A histidine on one of the target's strands sat against two phenylalanines of the starting antibody, in a site that also offered valines, threonines and two glutamates. The target was a bacterial DUF4926 domain-containing protein, and the binder an antibody Fv.

Target sequence: MRFELYTDVTLACDLPEHRLRRGDIVKLVEHHVAPDGTEGYSIEVFTALGSTLTVTTVPANALEALRQDEVLCARML

Starting design: VH: QITLKESGPTLVKPTQTLTLTCTFSGFSLSRSEIALSWIRQPPGKALEWLALIFFYFFNKNNPSLKSRLTVTKDTSKNQVVLTMTNMDPVDTATYYCARLWTMRYFDYWGQGTLVTVSS VL: DIQMTQSPSSLSTSVGDRVTITCRASQGISKVLAWYQQKPGKAPKLLIYEVSKLYSGVASRFSGSGSGTDFTFTISSLQPEDVATYFCQQSFGKLITFGQGTKLEIK

Predicted structure:
Amino acid sequence: MRFELYTDVTLACDLPEHRLRRGDIVKLVEHHVAPDGTEGYSIEVFTALGSTLTVTTVPANALEALRQDEVLCARML
Amino acid sequence: QITLKESGPTLVKPTQTLTLTCTFSGFSLSRSEIALSWIRQPPGKALEWLALIFFYFFNKNNPSLKSRLTVTKDTSKNQVVLTMTNMDPVDTATYYCARLWTMRYFDYWGQGTLVTVSS
Amino acid sequence: DIQMTQSPSSLSTSVGDRVTITCRASQGISKVLAWYQQKPGKAPKLLIYEVSKLYSGVASRFSGSGSGTDFTFTISSLQPEDVATYFCQQSFGKLITFGQGTKLEIK
């Protein structure tokens, strides 16, 4: 697995159908594998107060690890 | 309109293989957050989840049945197929096709088909 | 496996009464819990998801609460059409599992 389940990562691209943007924090809740070996993850996205905004599945290349030089910010939907 | 319909035999003999088809319409399985599921309910008993069927990823089967279960899909026909080997009278149940919504909940169900396993 | 245990197994009450059904998970499932209604001979119908969110088209007399391992389903004022079996479902764990159901009848 490229990422560890139940950890936070960032989106590497926009998901406009879910009102999500590159850089948004998402939690990995399930791991998937395609027949060609491509990995995917189900992601849960929370509002700032901790309610679930959406759960969807993305390919692993739509995700990036958090970096030490990043600071978390709030954005409005 | 979202619909799901189960079809296949209603009576099988012990040791035979069951094949059930779910035909669906009104949504696309190609969305990453959509899956179909086979779920069964023995008469008067709790529902038992059998499998999740994804468009792109490997399916996920209930491990208690893993060697007996195969699920396949034909997206050109909007069909998913359950194959279950070595049927036994304890497998008598109503078999449902259901849509998994948001990776977590079943929002649309077929009417179900009762499969009786007896001599 | 996460086992879901419902209480009571059956309940008989009057039209207009408040109905309360509980569901206990054998380990924490966060808020990944739904409630379904199943009438005799019919497929289940999703009522509540994520513990307390009403699914589209569901009457407001149905509600849910809880978190972690203990969850409650409530009908604020029982109607004749609410005669059914009700059950919970979790999908937090590796296996999707269902409660054994609570059969609701009218006196």
């Amino acid at each position: 697995m490229r990422f560890e389940l139940y950890t936070d990562v960032t989106l590497a691209c926009d998901l406009p159908e879910h009102r999500l943007r590159r850089g948004d924090i998402v939690k990995l809740v399930e791991h998937h594998v395609a027949p060609d070996g491509t990995e995917g993850y189900s992601i849960e996205v929370f509002t700032a107060l901790g309610s679930t905004l959406t759960v969807t599945t993305v390919p692993a290349n739509a995700l990036e690890a958090l970096r030490q030089d990043e600071v978390l910010c709030a954005r409005m939907l | 309109q979202i619909t799901l319909k189960e079809s296949g035999p209603t009576l099988v003999k012990p040791t035979q293989t069951l094949t059930l088809t779910c035909t669906f319409s009104g949504f696309s399985l190609s969305r990453s957050e959509i899956a179909l599921s086979w779920i069964r309910q023995p008469p008067g008993k709790a529902l038992e989840w059998l499998a999740l069927i994804f468009f792109y990823f490997f399916n996920k089967n209930n491990p208690s049945l893993k060697s007996r279960l195969t699920v396949t899909k034909d997206t050109s026909k909007n069909q998913v197929v359950l194959t279950m080997t070595n049927m036994d009278p304890v497998d008598t149940a109503t078999y449902y096709c259901a849509r998994l919504w948001t990776m977590r909940y079943f929002d649309y169900w077929g009417q179900g088909t009762l499969v009786t396993v007896s001599s | 496996d996460i086992q879901m245990t419902q209480s009571p197994s059956s309940l008989s009450t009057s039209v207009g009464d408040r109905v309360t059904i509980t569901c206990r998970a054998s380990q924490g499932i966060s808020k990944v819990l739904a409630w379904y209604q199943q009438k005799p001979g019919k497929a289940p119908k999703l009522l509540i998801y994520e513990v307390s969110k009403l699914y589209s088209g569901v009457a407001s007399r149905f509600s849910g609460s809880g978190s972690g391992t203990d969850f409650t389903f409530t009908i604020s004022s029982l109607q004749p059409e609410d005669v059914a079996t009700y059950f919970c479902q979790q999908s937090f764990g590796k296996l999707i599992t269902f409660g054994q159901g609570t059969k609701l009848e009218i006196k």

All structures and outcomes here came from model predictions, and none from experiment. Binder residues carry H: for the heavy chain or L: for the light, while target residues have no prefix. Numbering runs sequentially along each chain, without an antibody scheme. Each round made changes to the parent sequence, meaning the best design up to that point.

## Round 1: H:Glu33 and H:Tyr56

H:p.Glu33Arg replaced a CDR-H1 glutamate lying against His18 and Thr56. H:p.Tyr56Pro replaced a CDR-H2 tyrosine that touched Ala34 and Thr38 and hydrogen-bonded to Asp36. The variant was predicted to bind far less strongly than the parent sequence. No reliable pose emerged, and either the reversed charge or proline's constraint on the backbone could have been responsible.

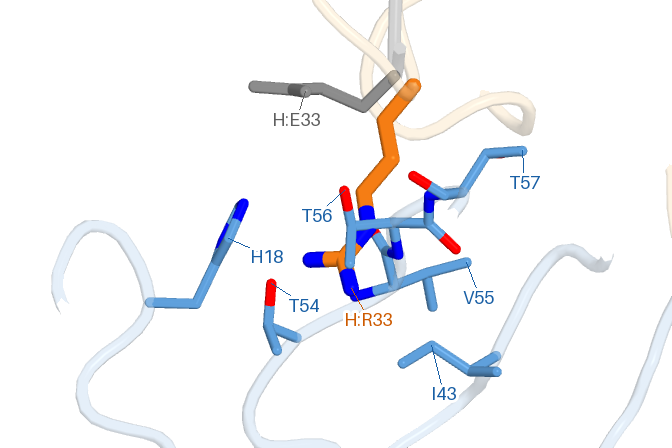
H:p.Glu33Arg laid onto the parent's pose near His18 and Thr56, with the old side chain gray, the new one orange and target residues blue. The close-ups each come from a single predicted structure, whose polar contacts are dashed; the discussion ignores those that don't recur across predictions.

## Round 2: H:Phe58

H:p.Phe58Tyr added a hydroxyl to a CDR-H2 residue that rested on Val33, Ala34 and Pro35 and shared a backbone hydrogen bond with Val33. The predicted effect on binding was a large reduction. The variant could not be placed with confidence, but perhaps a hydroxyl at the ring's tip found no suitable partner.

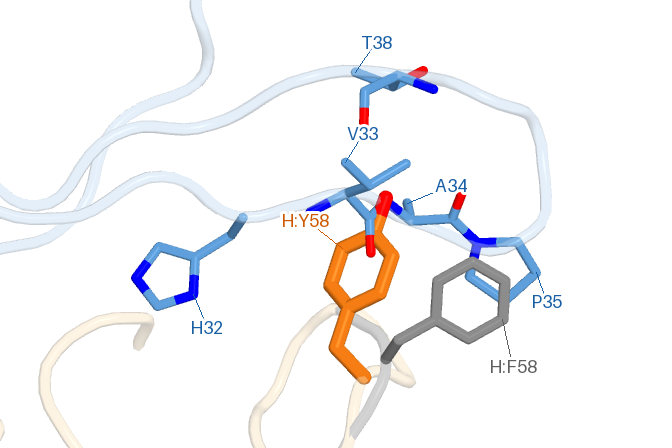
H:p.Phe58Tyr laid onto the parent's pose beside Val33, Ala34 and Pro35.

## Round 3: H:Ser32 and H:Met103

H:p.Ser32Leu removed a CDR-H1 hydroxyl that bonded to the Thr57 backbone, and H:p.Met103Leu altered a CDR-H3 contact with Val55. Together they shifted computed binding unfavorably and left the pose uncertain. Leucine cannot make serine's side-chain hydrogen bond, a plausible cost, though this pair did not separate the two changes.

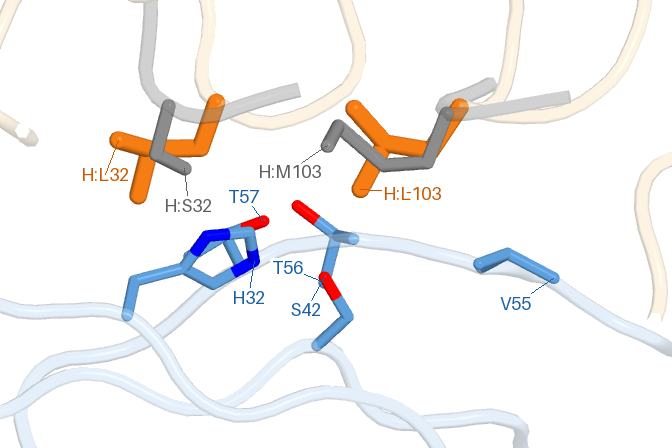
H:p.Ser32Leu and H:p.Met103Leu near Val55, Thr56 and Thr57.

## Round 4: H:Lys60 and H:Arg104

H:p.Lys60Ser shortened a CDR-H2 lysine that formed a salt bridge with Glu30 and a hydrogen bond to the His31 backbone. H:p.Arg104Gln neutralized a CDR-H3 arginine that paired with Glu44 and touched Val55. Following these changes, the modelled complex was far less stable, with no dependable pose. Removing the positive partners of both glutamates was a likely cause.

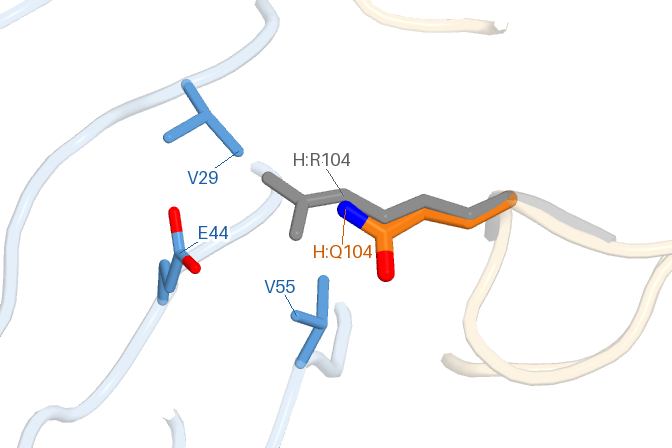
H:p.Arg104Gln laid onto the parent's pose near Glu44 and Val55.

## Round 5: L:Ser30

L:p.Ser30Arg put a long, positive side chain in CDR-L1, where serine had made no consistent target contact. With it, the binder was expected to hold the target more loosely. The pose was uncertain, so contacts offered no explanation.

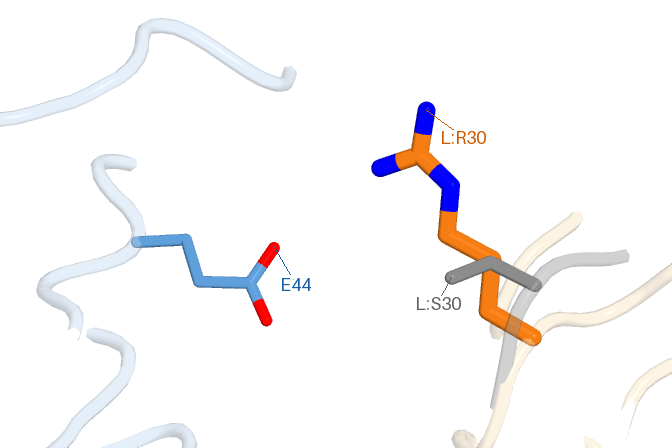
L:p.Ser30Arg shown with Glu44.

## Round 6: H:Lys60

H:p.Lys60Arg kept the positive charge of the residue that reached Glu30 and the His31 backbone. Predicted binding was much weaker than for the parent sequence, and no trustworthy pose was found. Charge alone was apparently insufficient: arginine's broad, flat guanidinium group may not have fitted where lysine's compact amine did.

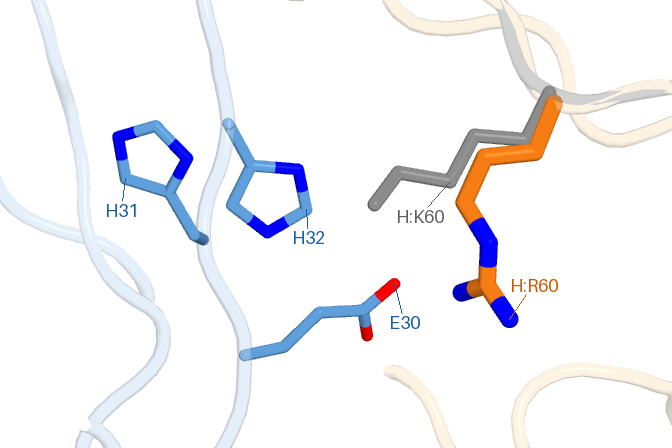
H:p.Lys60Arg laid onto the parent's pose beside Glu30, His31 and His32.

## Round 7: H:Phe57 and L:Ser30

H:p.Phe57Trp enlarged a CDR-H2 ring nestled among His32, Val33, Ala34, Gly40 and Thr57, while L:p.Ser30Arg again replaced the unengaged serine. The computed effect on binding was an improvement, and this variant became the parent sequence.

Tryptophan kept the old contacts, reached Glu39 and Val58, and hydrogen-bonded to Thr57. The arginine formed a salt bridge with Glu44. Since arginine alone had fared worse, tryptophan appeared to make the difference, probably through its larger surface and a ring NH that phenylalanine lacks.

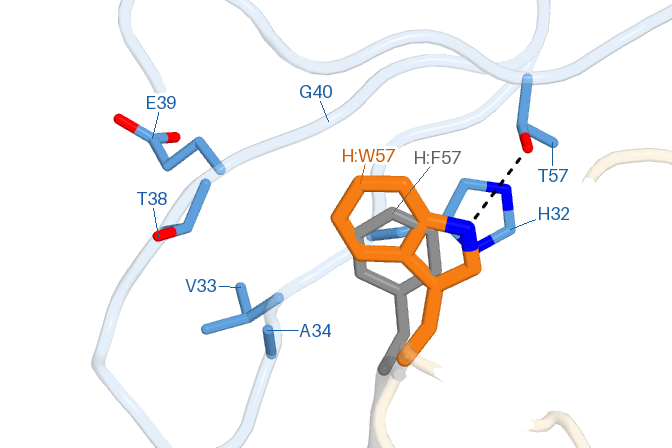
H:p.Phe57Trp among His32, Val33, Ala34, Glu39, Gly40 and Thr57.

## Round 8: H:Glu33 and H:Met103

H:p.Glu33Ser trimmed the glutamate touching Thr56, and H:p.Met103Phe put a ring where methionine met Val55 and Thr57. Placed in the parent sequence, the pair shifted predicted binding sharply for the worse. Without a reliable pose, lost packing from the first change and crowding from the second both remained possible.

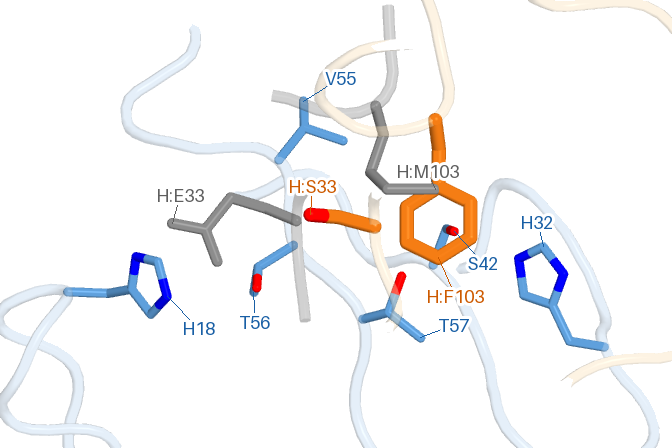
H:p.Met103Phe and H:p.Glu33Ser near His18, Val55, Thr56 and Thr57.

## Round 9: H:Met103

H:p.Met103Leu was tried alone, at the methionine contacting Val55 and Thr57. The modelled complex was more stable afterward, and the change was carried forward.

Leucine lay against Val55 and Thr56, and the H:Ser32 backbone gained a hydrogen bond to Thr56. Meanwhile, H:Lys60 went from a salt bridge to simple contact with Glu30, and L:Lys53 lost a bond to the Thr52 backbone. Being less flexible than methionine, leucine may have settled onto this strand at lower cost. The result also pointed to H:p.Ser32Leu as the liability in round 3, although the parent differed.

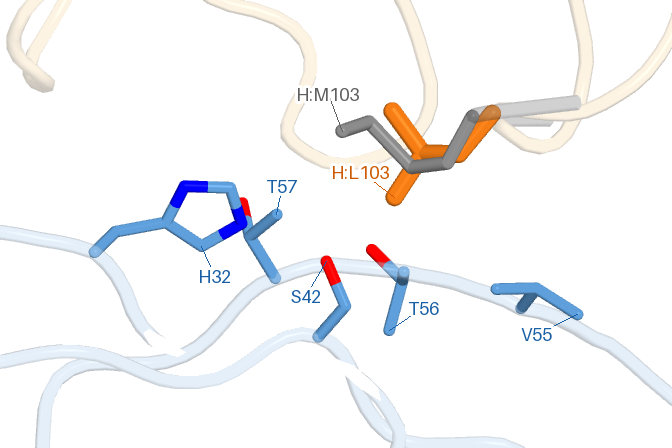
H:p.Met103Leu beside Val55, Thr56 and Thr57.

## Round 10: H:Ser32 and H:Lys60

H:p.Ser32Asp introduced a charge where serine hydrogen-bonded to His18, Thr56 and Thr57. H:p.Lys60Arg again replaced the lysine at Glu30 and His31. With both in place, the binder was predicted to grip far more loosely, and its pose was unresolved. The arginine had been damaging alone, making it the likelier cause.

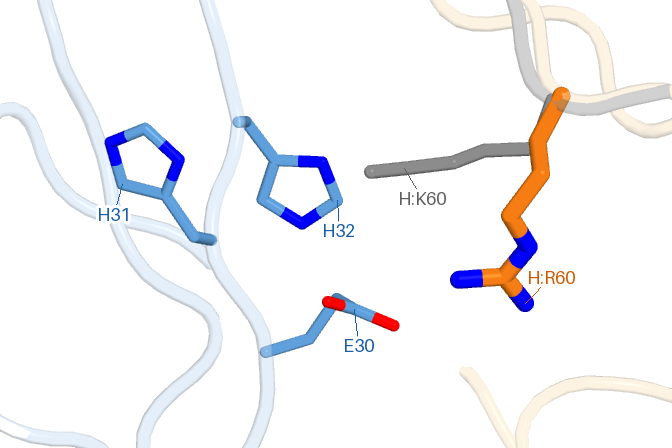
H:p.Lys60Arg laid onto the parent's pose near Glu30, His31 and His32.

## Round 11: H:Tyr56 and H:Leu103

H:p.Tyr56Arg replaced a tyrosine that by then only grazed Ala34 and Pro35, and H:p.Leu103Ile reshaped the side chain on Val55 and Thr56. The variant was computed to bind much less strongly than the parent sequence and had no convincing pose. Isoleucine's branch next to the backbone might have disturbed the fit, but the new charge could equally have mattered.

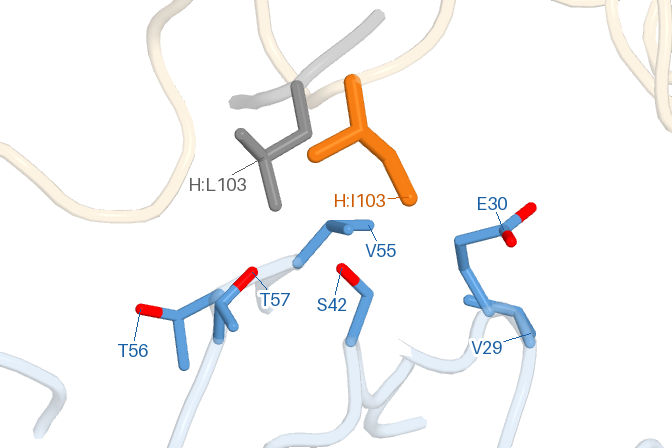
H:p.Leu103Ile near Ser42, Val55, Thr56 and Thr57.

## Round 12: H:Ser32 and H:Phe58

H:p.Ser32Asp revisited the serine bonded to His18, Thr56 and Thr57, and H:p.Phe58Trp enlarged the ring on Val33, Ala34 and Pro35. The predicted effect on binding was roughly neutral, so the parent sequence stayed.

Aspartate preserved the hydrogen bonds but came near the like-charged Glu17, while tryptophan reproduced phenylalanine's contacts. Both changes seemed tolerated, though a gain from one could have masked a loss from the other.

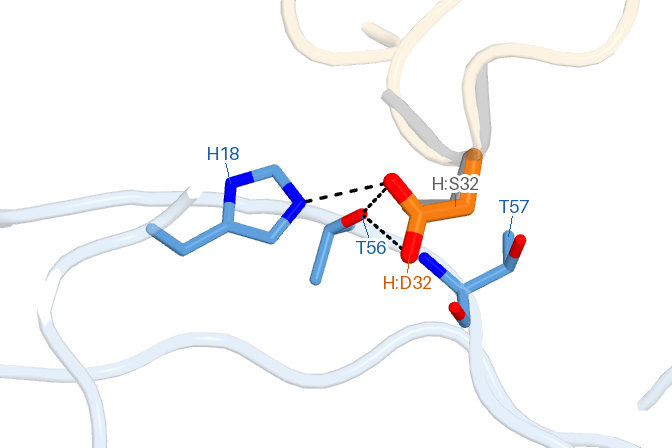
H:p.Ser32Asp beside His18, Thr56 and Thr57.

## Round 13: H:Glu33

H:p.Glu33Asp removed one methylene from the glutamate that lay against His18 and Thr56 and bonded to Thr56 through its backbone. It produced a large unfavorable shift in modelled binding.

Aspartate kept those contacts, but H:Trp57 lost touch with His32, Val33 and Glu39. H:Tyr56 picked up Thr57 and Pro59, and H:Phe58 picked up His32. With charge unchanged, the shorter side chain may have altered how the antibody sat, at the expense of the tryptophan's packing.

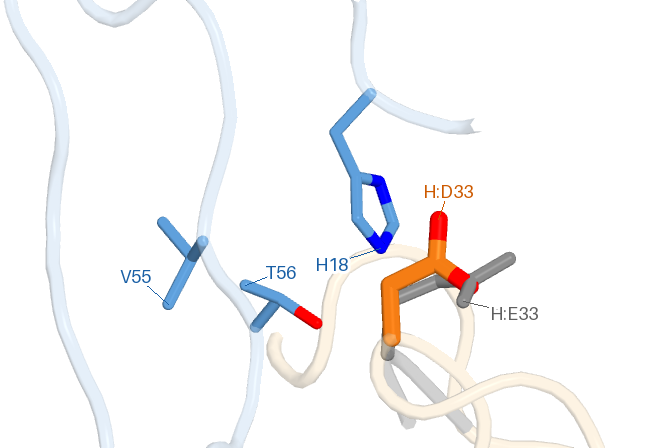
H:p.Glu33Asp near His18, Val55 and Thr56.

## Round 14: H:Phe58 and L:Val51

H:p.Phe58His put a smaller, more polar ring at the position resting on Val33, Ala34 and Pro35. L:p.Val51Ala trimmed a CDR-L2 residue with no lasting target contact. The resulting complex was predicted to be more stable, and both changes entered the parent sequence.

Histidine retained the packing and the backbone bond to Val33, alanine made no regular contact, and H:Ser32 lost its packing against Thr57. These contacts did not explain the gain, and neither change could be credited alone.

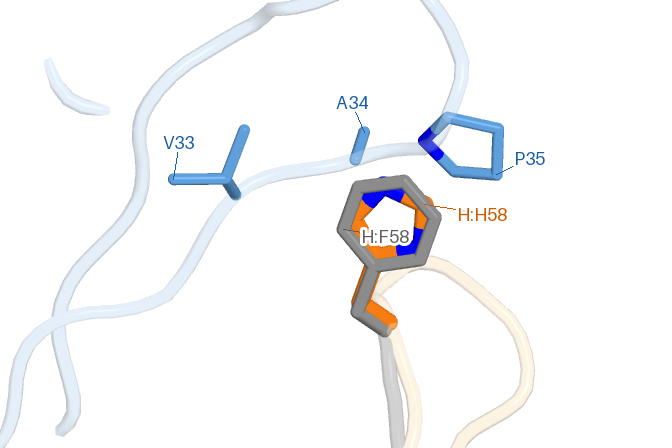
H:p.Phe58His beside Val33, Ala34 and Pro35.

## Round 15: H:Lys60 and H:Leu103

H:p.Lys60Gln neutralized the lysine at Glu30 and His31, while H:p.Leu103Gln made the side chain on Val55, Thr56 and Thr57 polar. Once both were introduced, the binder was expected to bind far more loosely.

H:Gln60 merely brushed His32. H:Gln103 hydrogen-bonded to Ser42 and Thr57, and L:Glu50 to Thr52, but H:Ser32 traded its bonds to His18 and Thr56 for one to the Thr57 backbone. The new hydrogen bonds apparently could not repay the lost interactions and the cost of stripping water from polar groups.

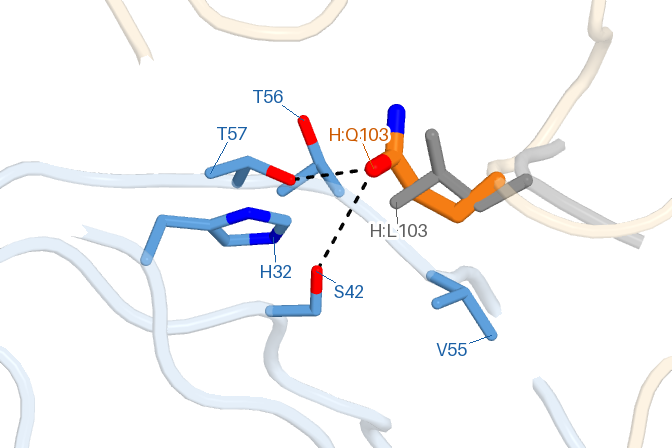
H:p.Leu103Gln near Ser42, Val55, Thr56 and Thr57.

## Round 16: H:His58 and L:Arg30

H:p.His58Leu removed the ring lying along Val33, Ala34 and Pro35, and L:p.Arg30Trp replaced the arginine that paired with Glu44 and touched Phe46. The variant's predicted binding was far weaker than that of the parent sequence.

Leucine touched only Pro35 and lost the backbone bond to Val33. Tryptophan lay against Glu44 and Phe46 but could form no salt bridge. Either loss might have driven the decline, even though H:Lys60 regained its salt bridge with Glu30.

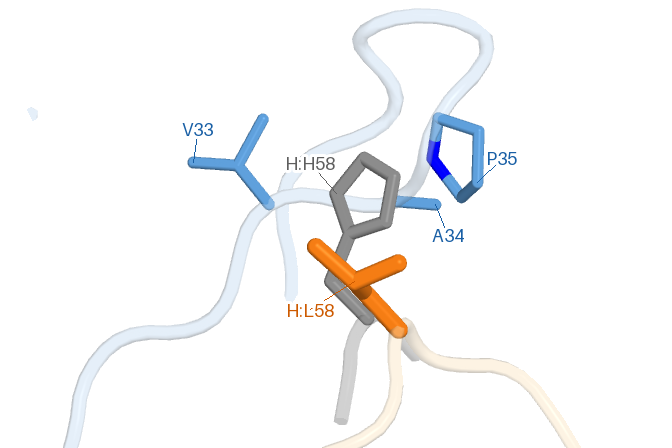
H:p.His58Leu beside Val33, Ala34 and Pro35.

## What the predictions favored

The best design came from round 14 and carried H:p.Phe57Trp, H:p.Phe58His, H:p.Met103Leu, L:p.Ser30Arg and L:p.Val51Ala. It was predicted to bind far better than the start, with a confidently modelled interface.

Final design: VH: QITLKESGPTLVKPTQTLTLTCTFSGFSLSRSEIALSWIRQPPGKALEWLALIFFYWHNKNNPSLKSRLTVTKDTSKNQVVLTMTNMDPVDTATYYCARLWTLRYFDYWGQGTLVTVSS VL: DIQMTQSPSSLSTSVGDRVTITCRASQGIRKVLAWYQQKPGKAPKLLIYEASKLYSGVASRFSGSGSGTDFTFTISSLQPEDVATYFCQQSFGKLITFGQGTKLEIK

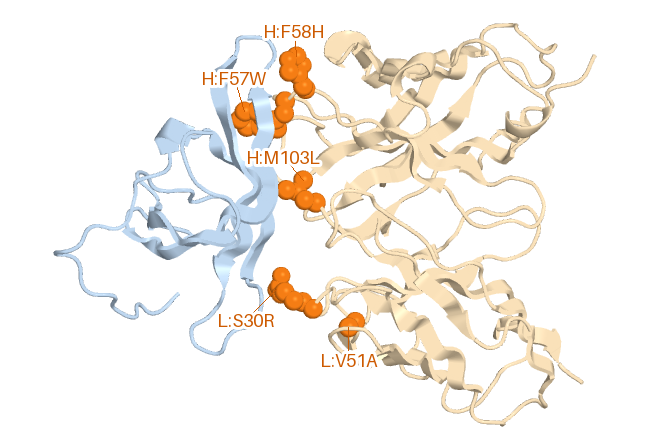
The whole final complex, with the target pale blue, the binder pale orange and side chains that differ from the start as orange spheres.

The predictions favored an interface built around tryptophan at H:57, spanning His32 to Ala34, Glu39 and Gly40, and Thr57 to Pro59, with H:Phe54 also against His32. At H:58 they favored a flat ring that kept the backbone bond to Val33. Histidine, phenylalanine and tryptophan all did so, whereas tyrosine fared badly alone and leucine did in a pair.

Along Val55 to Thr57, the preferred set was leucine at H:103, a full-length glutamate at H:33 and a small hydrogen-bonding residue at H:32. Positive side chains faced the target's glutamates: lysine at H:60 for Glu30, and arginines at H:104 and L:30 for Glu44, the latter favored only alongside H:Trp57.

The clearest changes to avoid looked conservative: H:p.Glu33Asp, H:p.Phe58Tyr and H:p.Lys60Arg each caused a large predicted loss alone. Aromatic, beta-branched or polar residues at H:103, and proline or arginine at H:56, were also suspect, though they appeared only in pairs. In these models, the target wanted a close match in side-chain length and shape as well as in charge.